# Side-chain swaps in a nanobody against a cupin type-2 domain-containing protein

The target was a cupin type-2 domain-containing protein from Bacteria candidate phyla.

Target sequence: MINRVFEFTHPALPGVSVFALGTETEIGKRQEVLVCIPPNGTIPLHKHSVDAEMYIVHGTATLLSDDSELDGAVVATGTRVFFQKSMNHGFKAGDKGMKFISRNNGIVNADSQKWDIEFAAV

Starting nanobody (the binder, numbered sequentially): QVQLVESGGGLVQPGGSLRLSCVASGFSLSSYPINWFRQAPGKEREFVAGVLRKSGTAYYADSVKGRFTVSRDDAKNTVYLQMNSLKPEDTGVYYCKRFDSRTGEDLWGQGTQVTVSS

Computed backbone of the complex, before any changes:
Amino acid sequence: MINRVFEFTHPALPGVSVFALGTETEIGKRQEVLVCIPPNGTIPLHKHSVDAEMYIVHGTATLLSDDSELDGAVVATGTRVFFQKSMNHGFKAGDKGMKFISRNNGIVNADSQKWDIEFAAV
Amino acid sequence: QVQLVESGGGLVQPGGSLRLSCVASGFSLSSYPINWFRQAPGKEREFVAGVLRKSGTAYYADSVKGRFTVSRDDAKNTVYLQMNSLKPEDTGVYYCKRFDSRTGEDLWGQGTQVTVSS
Repeated sequence: MINRVFEFTHPALPGVSVFALGTETEIGKRQEVLVCIPPNGTIPLHKHSVDAEMYIVHGTATLLSDDSELDGAVVATGTRVFFQKSMNHGFKAGDKGMKFISRNNGIVNADSQKWDIEFAAV
Repeated sequence: QVQLVESGGGLVQPGGSLRLSCVASGFSLSSYPINWFRQAPGKEREFVAGVLRKSGTAYYADSVKGRFTVSRDDAKNTVYLQMNSLKPEDTGVYYCKRFDSRTGEDLWGQGTQVTVSS
């Protein structure tokens, strides 16, 4: 069986695609998505009401973070990144863009088209 | 002028060592995270090593771990990359980079050539 996965976009995230992994939305406490950031694209500083766990599978990015220890750190393929709920974070992708798999508790809801995302004030 | 200048590159035999320097002008290195990248001919730039902003803790790409050491001297406004046990695959142009999270801008040095050849 070959299935096309559902794609989400967000007006504040130009060029960023989010793909819901799997054929159902009833996955216990965790949901998996593939996030694709275009070359030199940015996910601005933002937070969620749940923890964010991410695994980098392609490219590189520079982290944006309220944690001054992590702010400006580079992440690349094979890296696990974890942010506690309510911690602001973001990404600036490198020349090849950046892709990661996120395992989290409903940051994006396919059925309601709702996003658990709060962008930081400028 | 705000800039980064790399130096210390050269030609070295496999198994040799080099020490690169990245000197900042016009800003304090202690205020920004600094990362080393390299670019081999025909390839994309890749991450090599970085220094965490507050702790100064170093972190490395898997391909260089155990062979390279990064350090920072805030008094000299300089970051160093000590490269030991060099291999032909370490050949490339080495850059240091500053990221400014307020502006989203990267500042790159012009790079220094490292060639590892027998």

All structures and effects described here were computed, and binding was never measured.

## Round 1: F99W and E105S

In the binder's CDR3, F99 lay against target T62, L64 and G72, while E105 grazed target K92. With both swaps, predicted affinity was essentially unchanged, and the starting design was retained. W99 kept the phenylalanine's contacts and reached K92, while S105 had no stable partner. The patch apparently accommodated a larger aromatic ring.

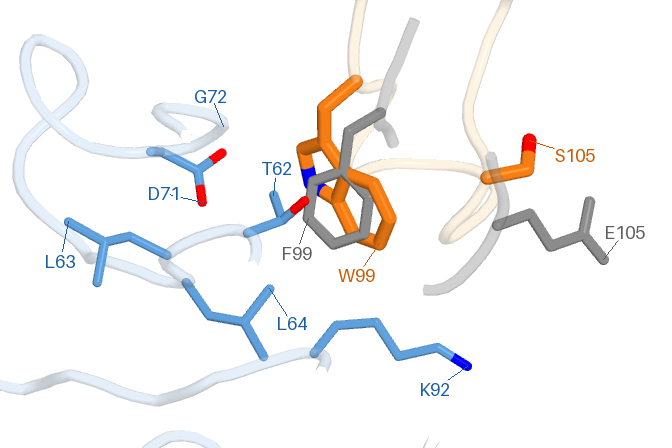
F99W and E105S near target T62, L64, G72 and K92, with old side chains gray, new ones orange and target residues blue. Dashes in these pictures mark polar contacts in a single prediction; the description keeps to bonds found in a majority of the models.

## Round 2: P33V and L52N

Binder P33 (CDR1) rested on target G72, and L52 (CDR2) on target E69. Predicted affinity fell sharply. No reliable complex was modelled, so neither swap could be singled out.

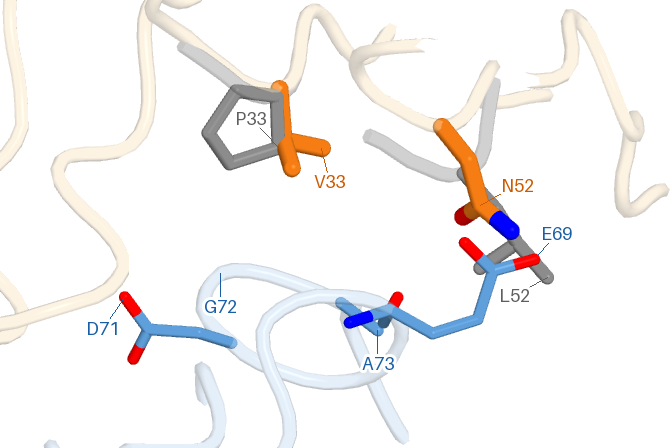
L52N and P33V overlaid on the earlier pose, near target E69 and G72.

## Round 3: N35H and Y59D

Both old residues met target V74, binder N35 by packing and CDR2's Y59 through a hydrogen bond to its backbone. The pair was expected to hurt. H35 bonded to the target's G72 backbone, but D59, probably too short, hardly reached V74. Binder K54 and S55 also lost their backbone bonds to target E69.

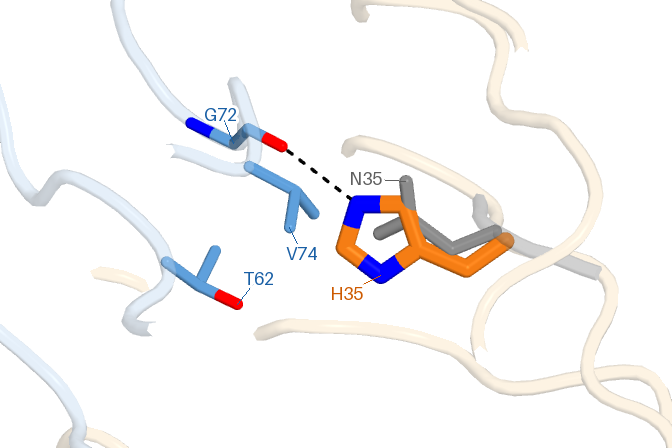
N35H near target G72 and V74, with the old binder overlaid on the new pose.

## Round 4: F99Q

This swap removed the binder ring covering target T62, L64 and G72. The predicted effect was strongly negative. The model found no dependable binding mode, suggesting that a flexible amide could not replace the broad nonpolar face.

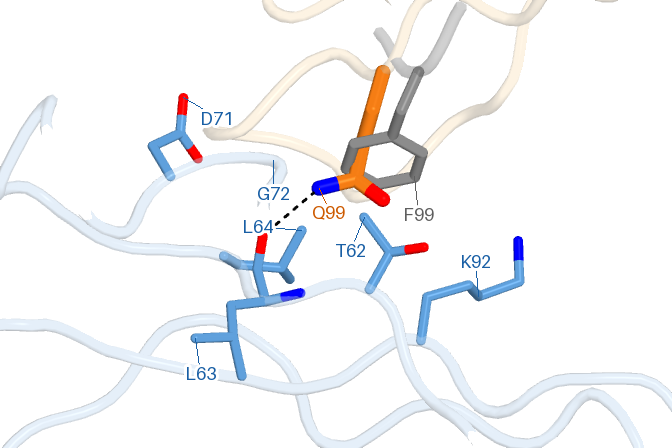
F99Q near target T62, L64 and G72.

## Round 5: P33K and R53S

Binder P33 touched target G72, and R53 in CDR2 leaned on target S68. Together the swaps were expected to hurt badly. The complex could not be placed reliably, leaving no contacts to explain the drop.

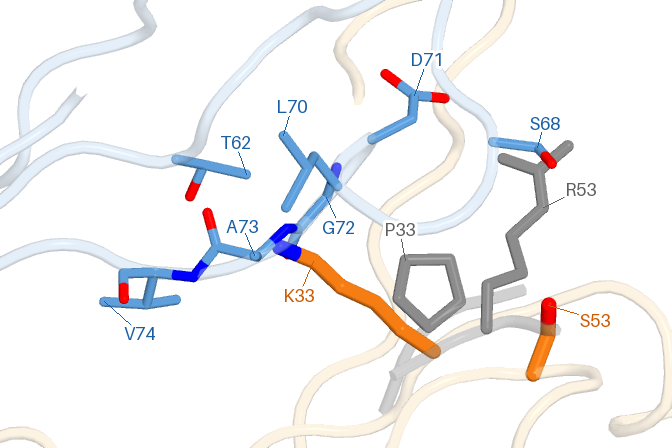
R53S and P33K overlaid on the earlier pose, near target S68 and G72.

## Round 6: G104Y

G104, in the binder's CDR3, offered only a backbone hydrogen bond to target K92. Predicted affinity rose, and this variant became the best design so far. Y104 kept that bond and packed against target T42 and L64, while binder S101 also settled onto L64. The ring probably covered surface that glycine had left bare.

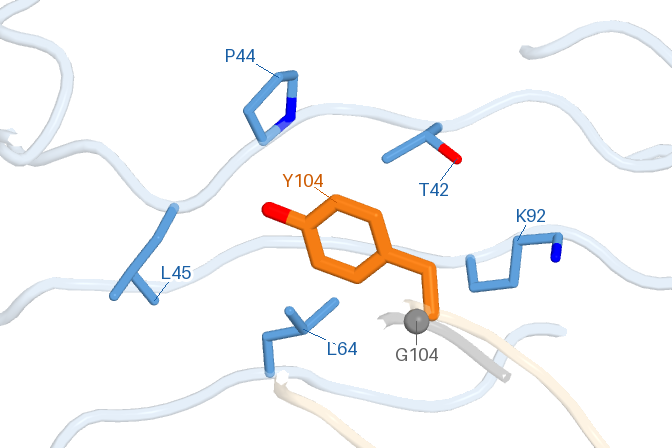
G104Y near target T42, P44, L45, L64 and K92.

## Round 7: Y59T and S101T

Binder Y59 touched target A73 and bonded to the V74 backbone; S101, in CDR3, touched target L64 and bonded to D71. A large fall in predicted affinity followed. T101 held D71 but left L64, T59 only brushed V74, and binder F37 lost V74. Shortening residue 59 may have loosened that side of the interface, though it was not tested alone.

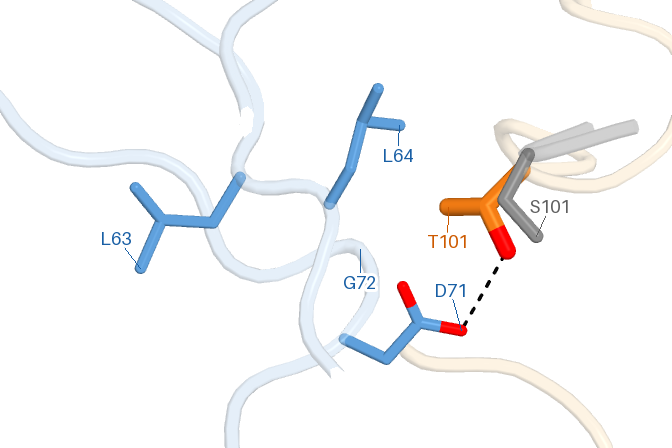
S101T near target L64 and D71.

## Round 8: R53K and S55D

In the binder's CDR2, R53 now formed a salt bridge with target D71, and S55 hydrogen-bonded to target E69 through both backbone and side chain. The predicted effect was strongly negative. K53 found no lasting partner, and D55 placed a negative charge beside E69, which binder K54 also released. Repulsion from this acidic loop plausibly contributed.

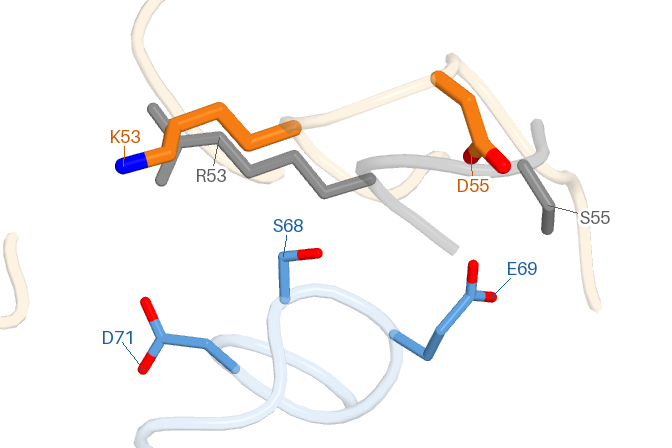
R53K and S55D near target S68, E69 and D71.

## Round 9: P33V and D100T

Binder P33 sat on target G72, whereas D100 in CDR3 had no persistent contact. These swaps were expected to help, and both joined G104Y in the best design so far. V33 spread across target D71, G72 and A73, and T100 skimmed D71, although binder R53 traded D71 for S68 and Y104 lost its K92 bond. Wider packing and one less negative charge near D71 could each explain the gain. Valine's acceptance here pointed to L52N as the likelier liability in round 2.

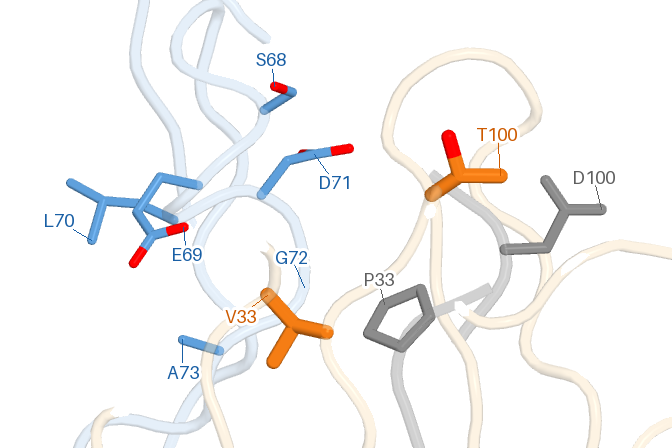
P33V and D100T near target D71, G72 and A73.

## Round 10: N35D and S55R

Binder N35 bonded to the target's G72 backbone and touched V74, while S55 bonded to target E69. Predicted affinity fell steeply. Without a credible modelled complex the cause remained open, but adding arginine beside the acidic loop was not enough to offset the losses.

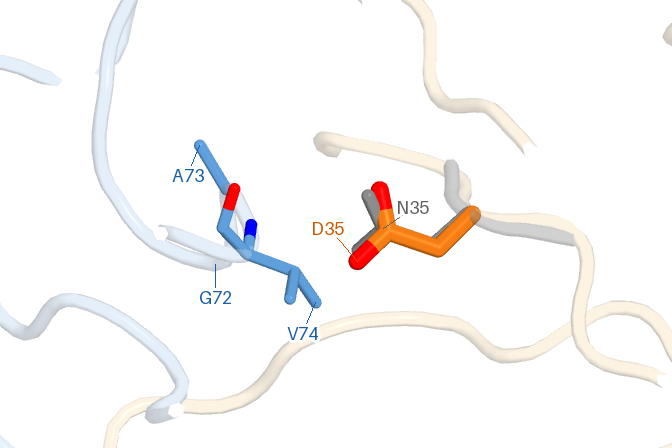
N35D overlaid on the earlier pose, near target G72, A73 and V74.

## Round 11: Y59F and S101Y

Binder Y59 contacted target A73 and V74, bonding to the latter's backbone; S101 touched target L45 and L64 and bonded to D71. The combination was expected to hurt considerably. F59, lacking the hydroxyl, shifted to target T79. Y101 added contacts with target S65 and D66, but binder Y104 lost its hold on target P44 and L45, perhaps through crowding.

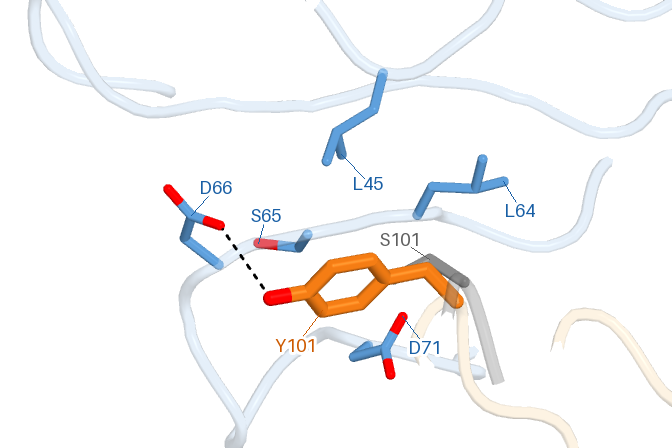
S101Y near target L45, L64, S65, D66 and D71.

## Round 12: L52K

Binder L52 was packed against target E69. Its replacement had a large negative predicted effect. No trustworthy pose emerged despite the complementary charge, suggesting that leucine's nonpolar shape mattered more than a possible salt bridge.

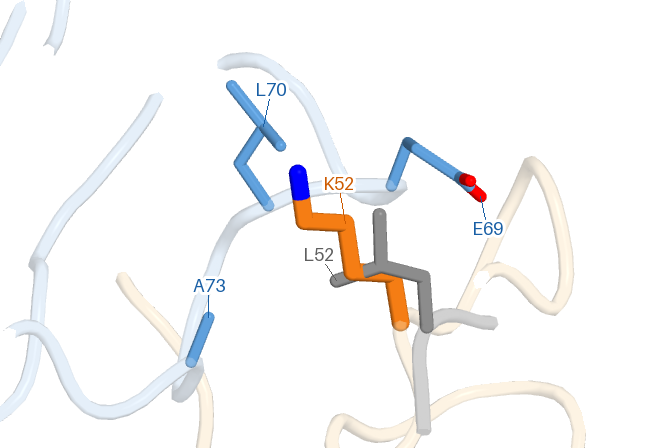
L52K overlaid on the earlier pose, near target E69, L70 and A73.

## Round 13: V33W and R53G

Binder V33 covered target D71, G72 and A73, and R53 touched and bonded to target S68. Predicted affinity fell. W33 bonded to the target's E69 backbone but left D71, G53 made no stable contact, and binder K54 and S55 lost their backbone bonds to E69. The bulky indole may have displaced CDR2.

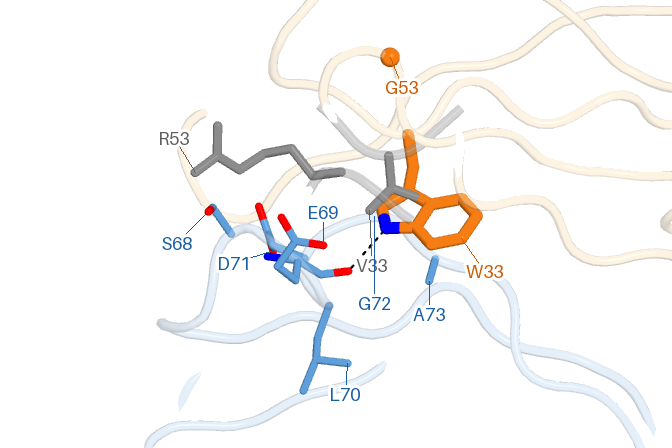
V33W and R53G near target S68, E69, D71, G72 and A73.

## Round 14: F99R

Binder F99 lay across target T62, L64, G72 and K92. The swap was expected to hurt. The nanobody docked differently, with R99 forming a salt bridge to target D66 and backbone bonds to S68. The original patch presumably suited a ring better than a positive charge.

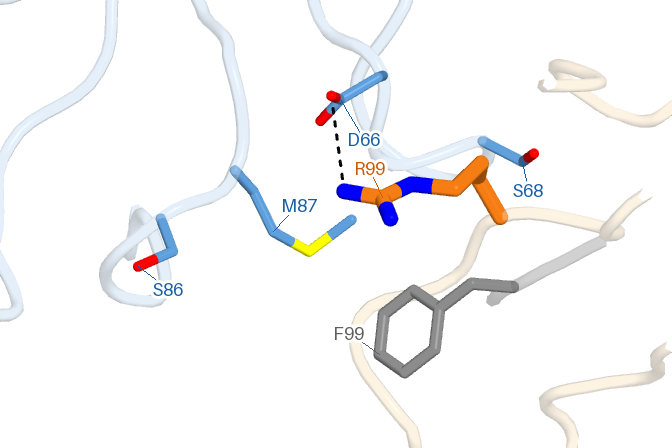
F99R near target D66 and S68, with the old binder overlaid on the new pose.

## Round 15: R53Y and Y59F

Binder R53 engaged target S68, and Y59 held target A73 and the V74 backbone. The predicted effect was negative. Y53 preserved the S68 contacts and added E69, whereas F59 disengaged from the target. As in round 11, the missing hydroxyl was a likely contributor.

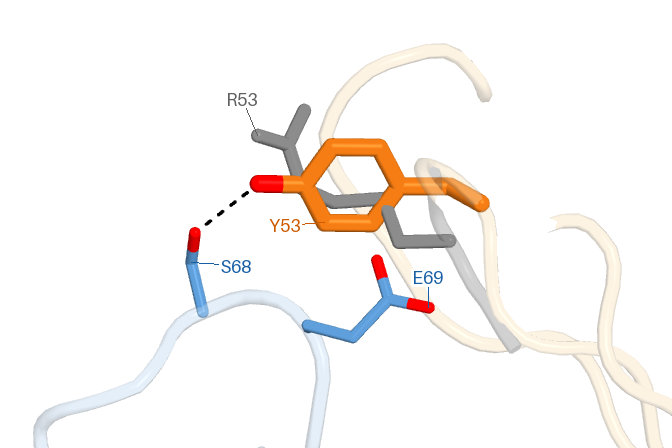
R53Y near target S68 and E69.

## Round 16: F99D

The binder's ring over target T62, L64, G72 and K92 was swapped for a short acid. Predicted affinity fell markedly. D99 bonded to T62 and formed a salt bridge with K92, but left L64 and G72, while binder Y104 slipped from target P44 and L45. Polar pairing apparently could not make up for aromatic packing.

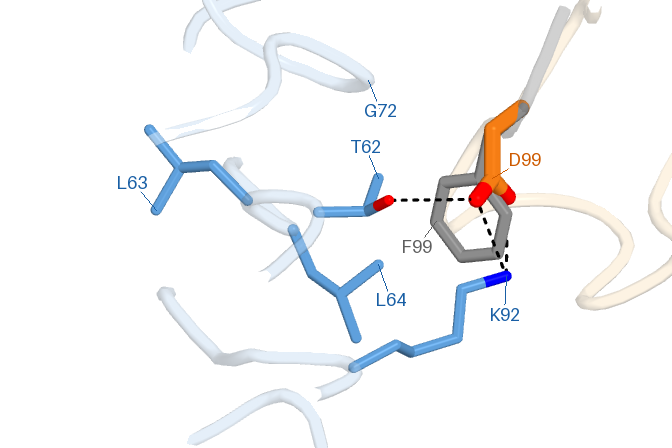
F99D near target T62, L64, G72 and K92.

## Round 17: L52I and Y104R

Binder L52 rested on target E69; Y104 touched target T42, P44 and L64 and bonded to the L45 backbone. The pair was expected to hurt severely. The model gave no convincing complex, so altered branching at 52 and loss of the ring at 104 both remained possible causes.

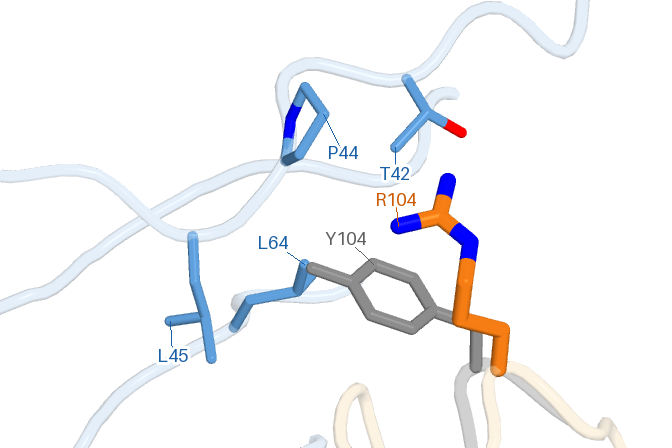
Y104R overlaid on the earlier pose, near target T42, P44, L45 and L64.

## Round 18: K54R and T100S

Binder K54, in CDR2, bonded to target E69 through its backbone, and T100 lightly touched target D71. The predicted effect was neutral, and neither swap was kept. R54 added salt bridges to target D67 and E69 and a bond to S68, while S100 still grazed D71. The contacts did not explain the absence of a gain.

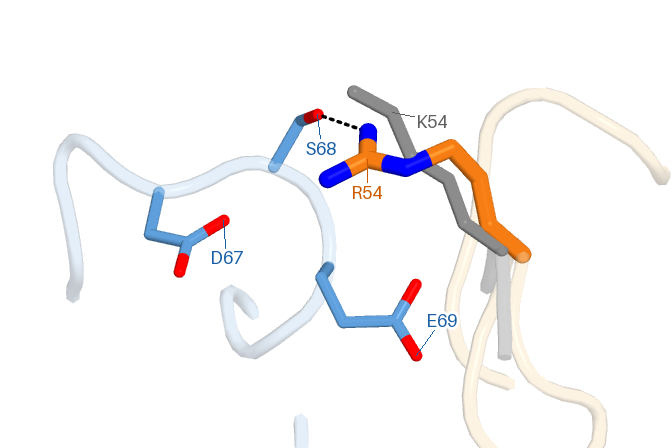
K54R near target D67, S68 and E69.

## Round 19: R53G and S55T

Binder R53 touched and bonded to target S68, while S55 bonded to target E69. Predicted affinity rose, and both swaps were carried into the best design so far. G53 made a backbone-to-backbone bond with E69, T55 kept serine's bonds while adding packing, and binder K54 gained a salt bridge to target D67. CDR2 may have fitted the loop more closely, but glycine could not take sole credit, having accompanied a fall in round 13.

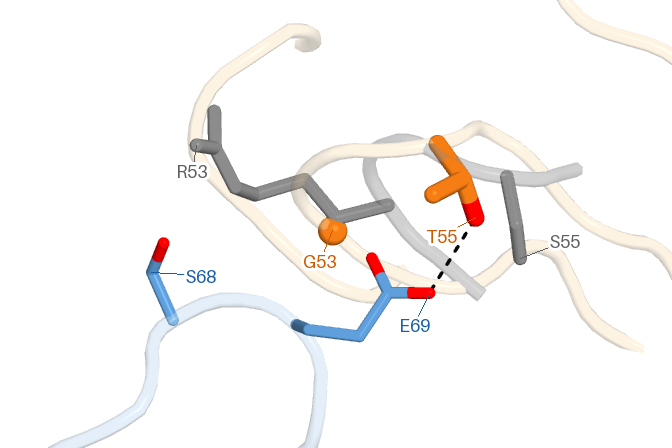
R53G and S55T near target S68 and E69.

## The resulting design and the target's preferences

The best design overall carried P33V, R53G, S55T, D100T and G104Y. Its interface was modelled with confidence, and its predicted affinity was far above that of the starting nanobody.

Final sequence: QVQLVESGGGLVQPGGSLRLSCVASGFSLSSYVINWFRQAPGKEREFVAGVLGKTGTAYYADSVKGRFTVSRDDAKNTVYLQMNSLKPEDTGVYYCKRFTSRTYEDLWGQGTQVTVSS

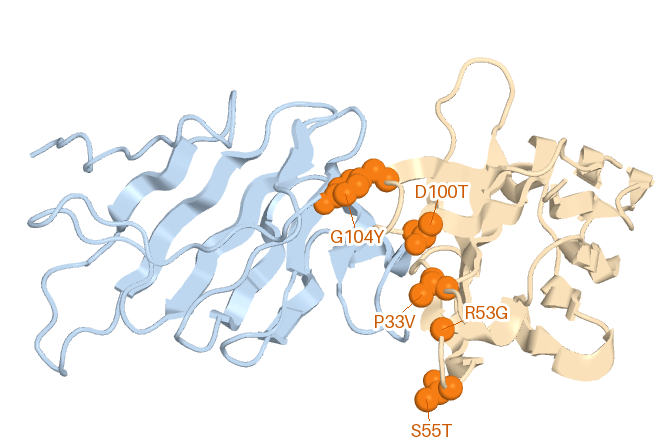
The whole final complex, with the target pale blue, the binder pale orange and side chains that differ from the start as orange spheres.

The predictions favored aromatic side chains at binder positions 99 and 104, around target L64, with a small serine at 101 bonding to target D71. Along target G72 to V74, they favored a compact valine at binder position 33, asparagine at 35 and tyrosine at 59, whose hydroxyl could reach the V74 backbone; framework F37 and F47 supplied further packing. Against the target's acidic D67 to D71 loop, the preferred binder had leucine at 52, glycine at 53 paired with threonine at 55, a basic residue at 54 and a neutral one at 100.

The clearest swaps to avoid, each predicted to hurt on its own, were glutamine or charged residues at binder position 99 and lysine at 52. Variants that replaced Y59, enlarged 101, charged 55 or put lysine or tryptophan at 33 also fared worse, though always alongside another swap. Overall, the model rewarded close packing and backbone hydrogen bonds more consistently than added salt bridges.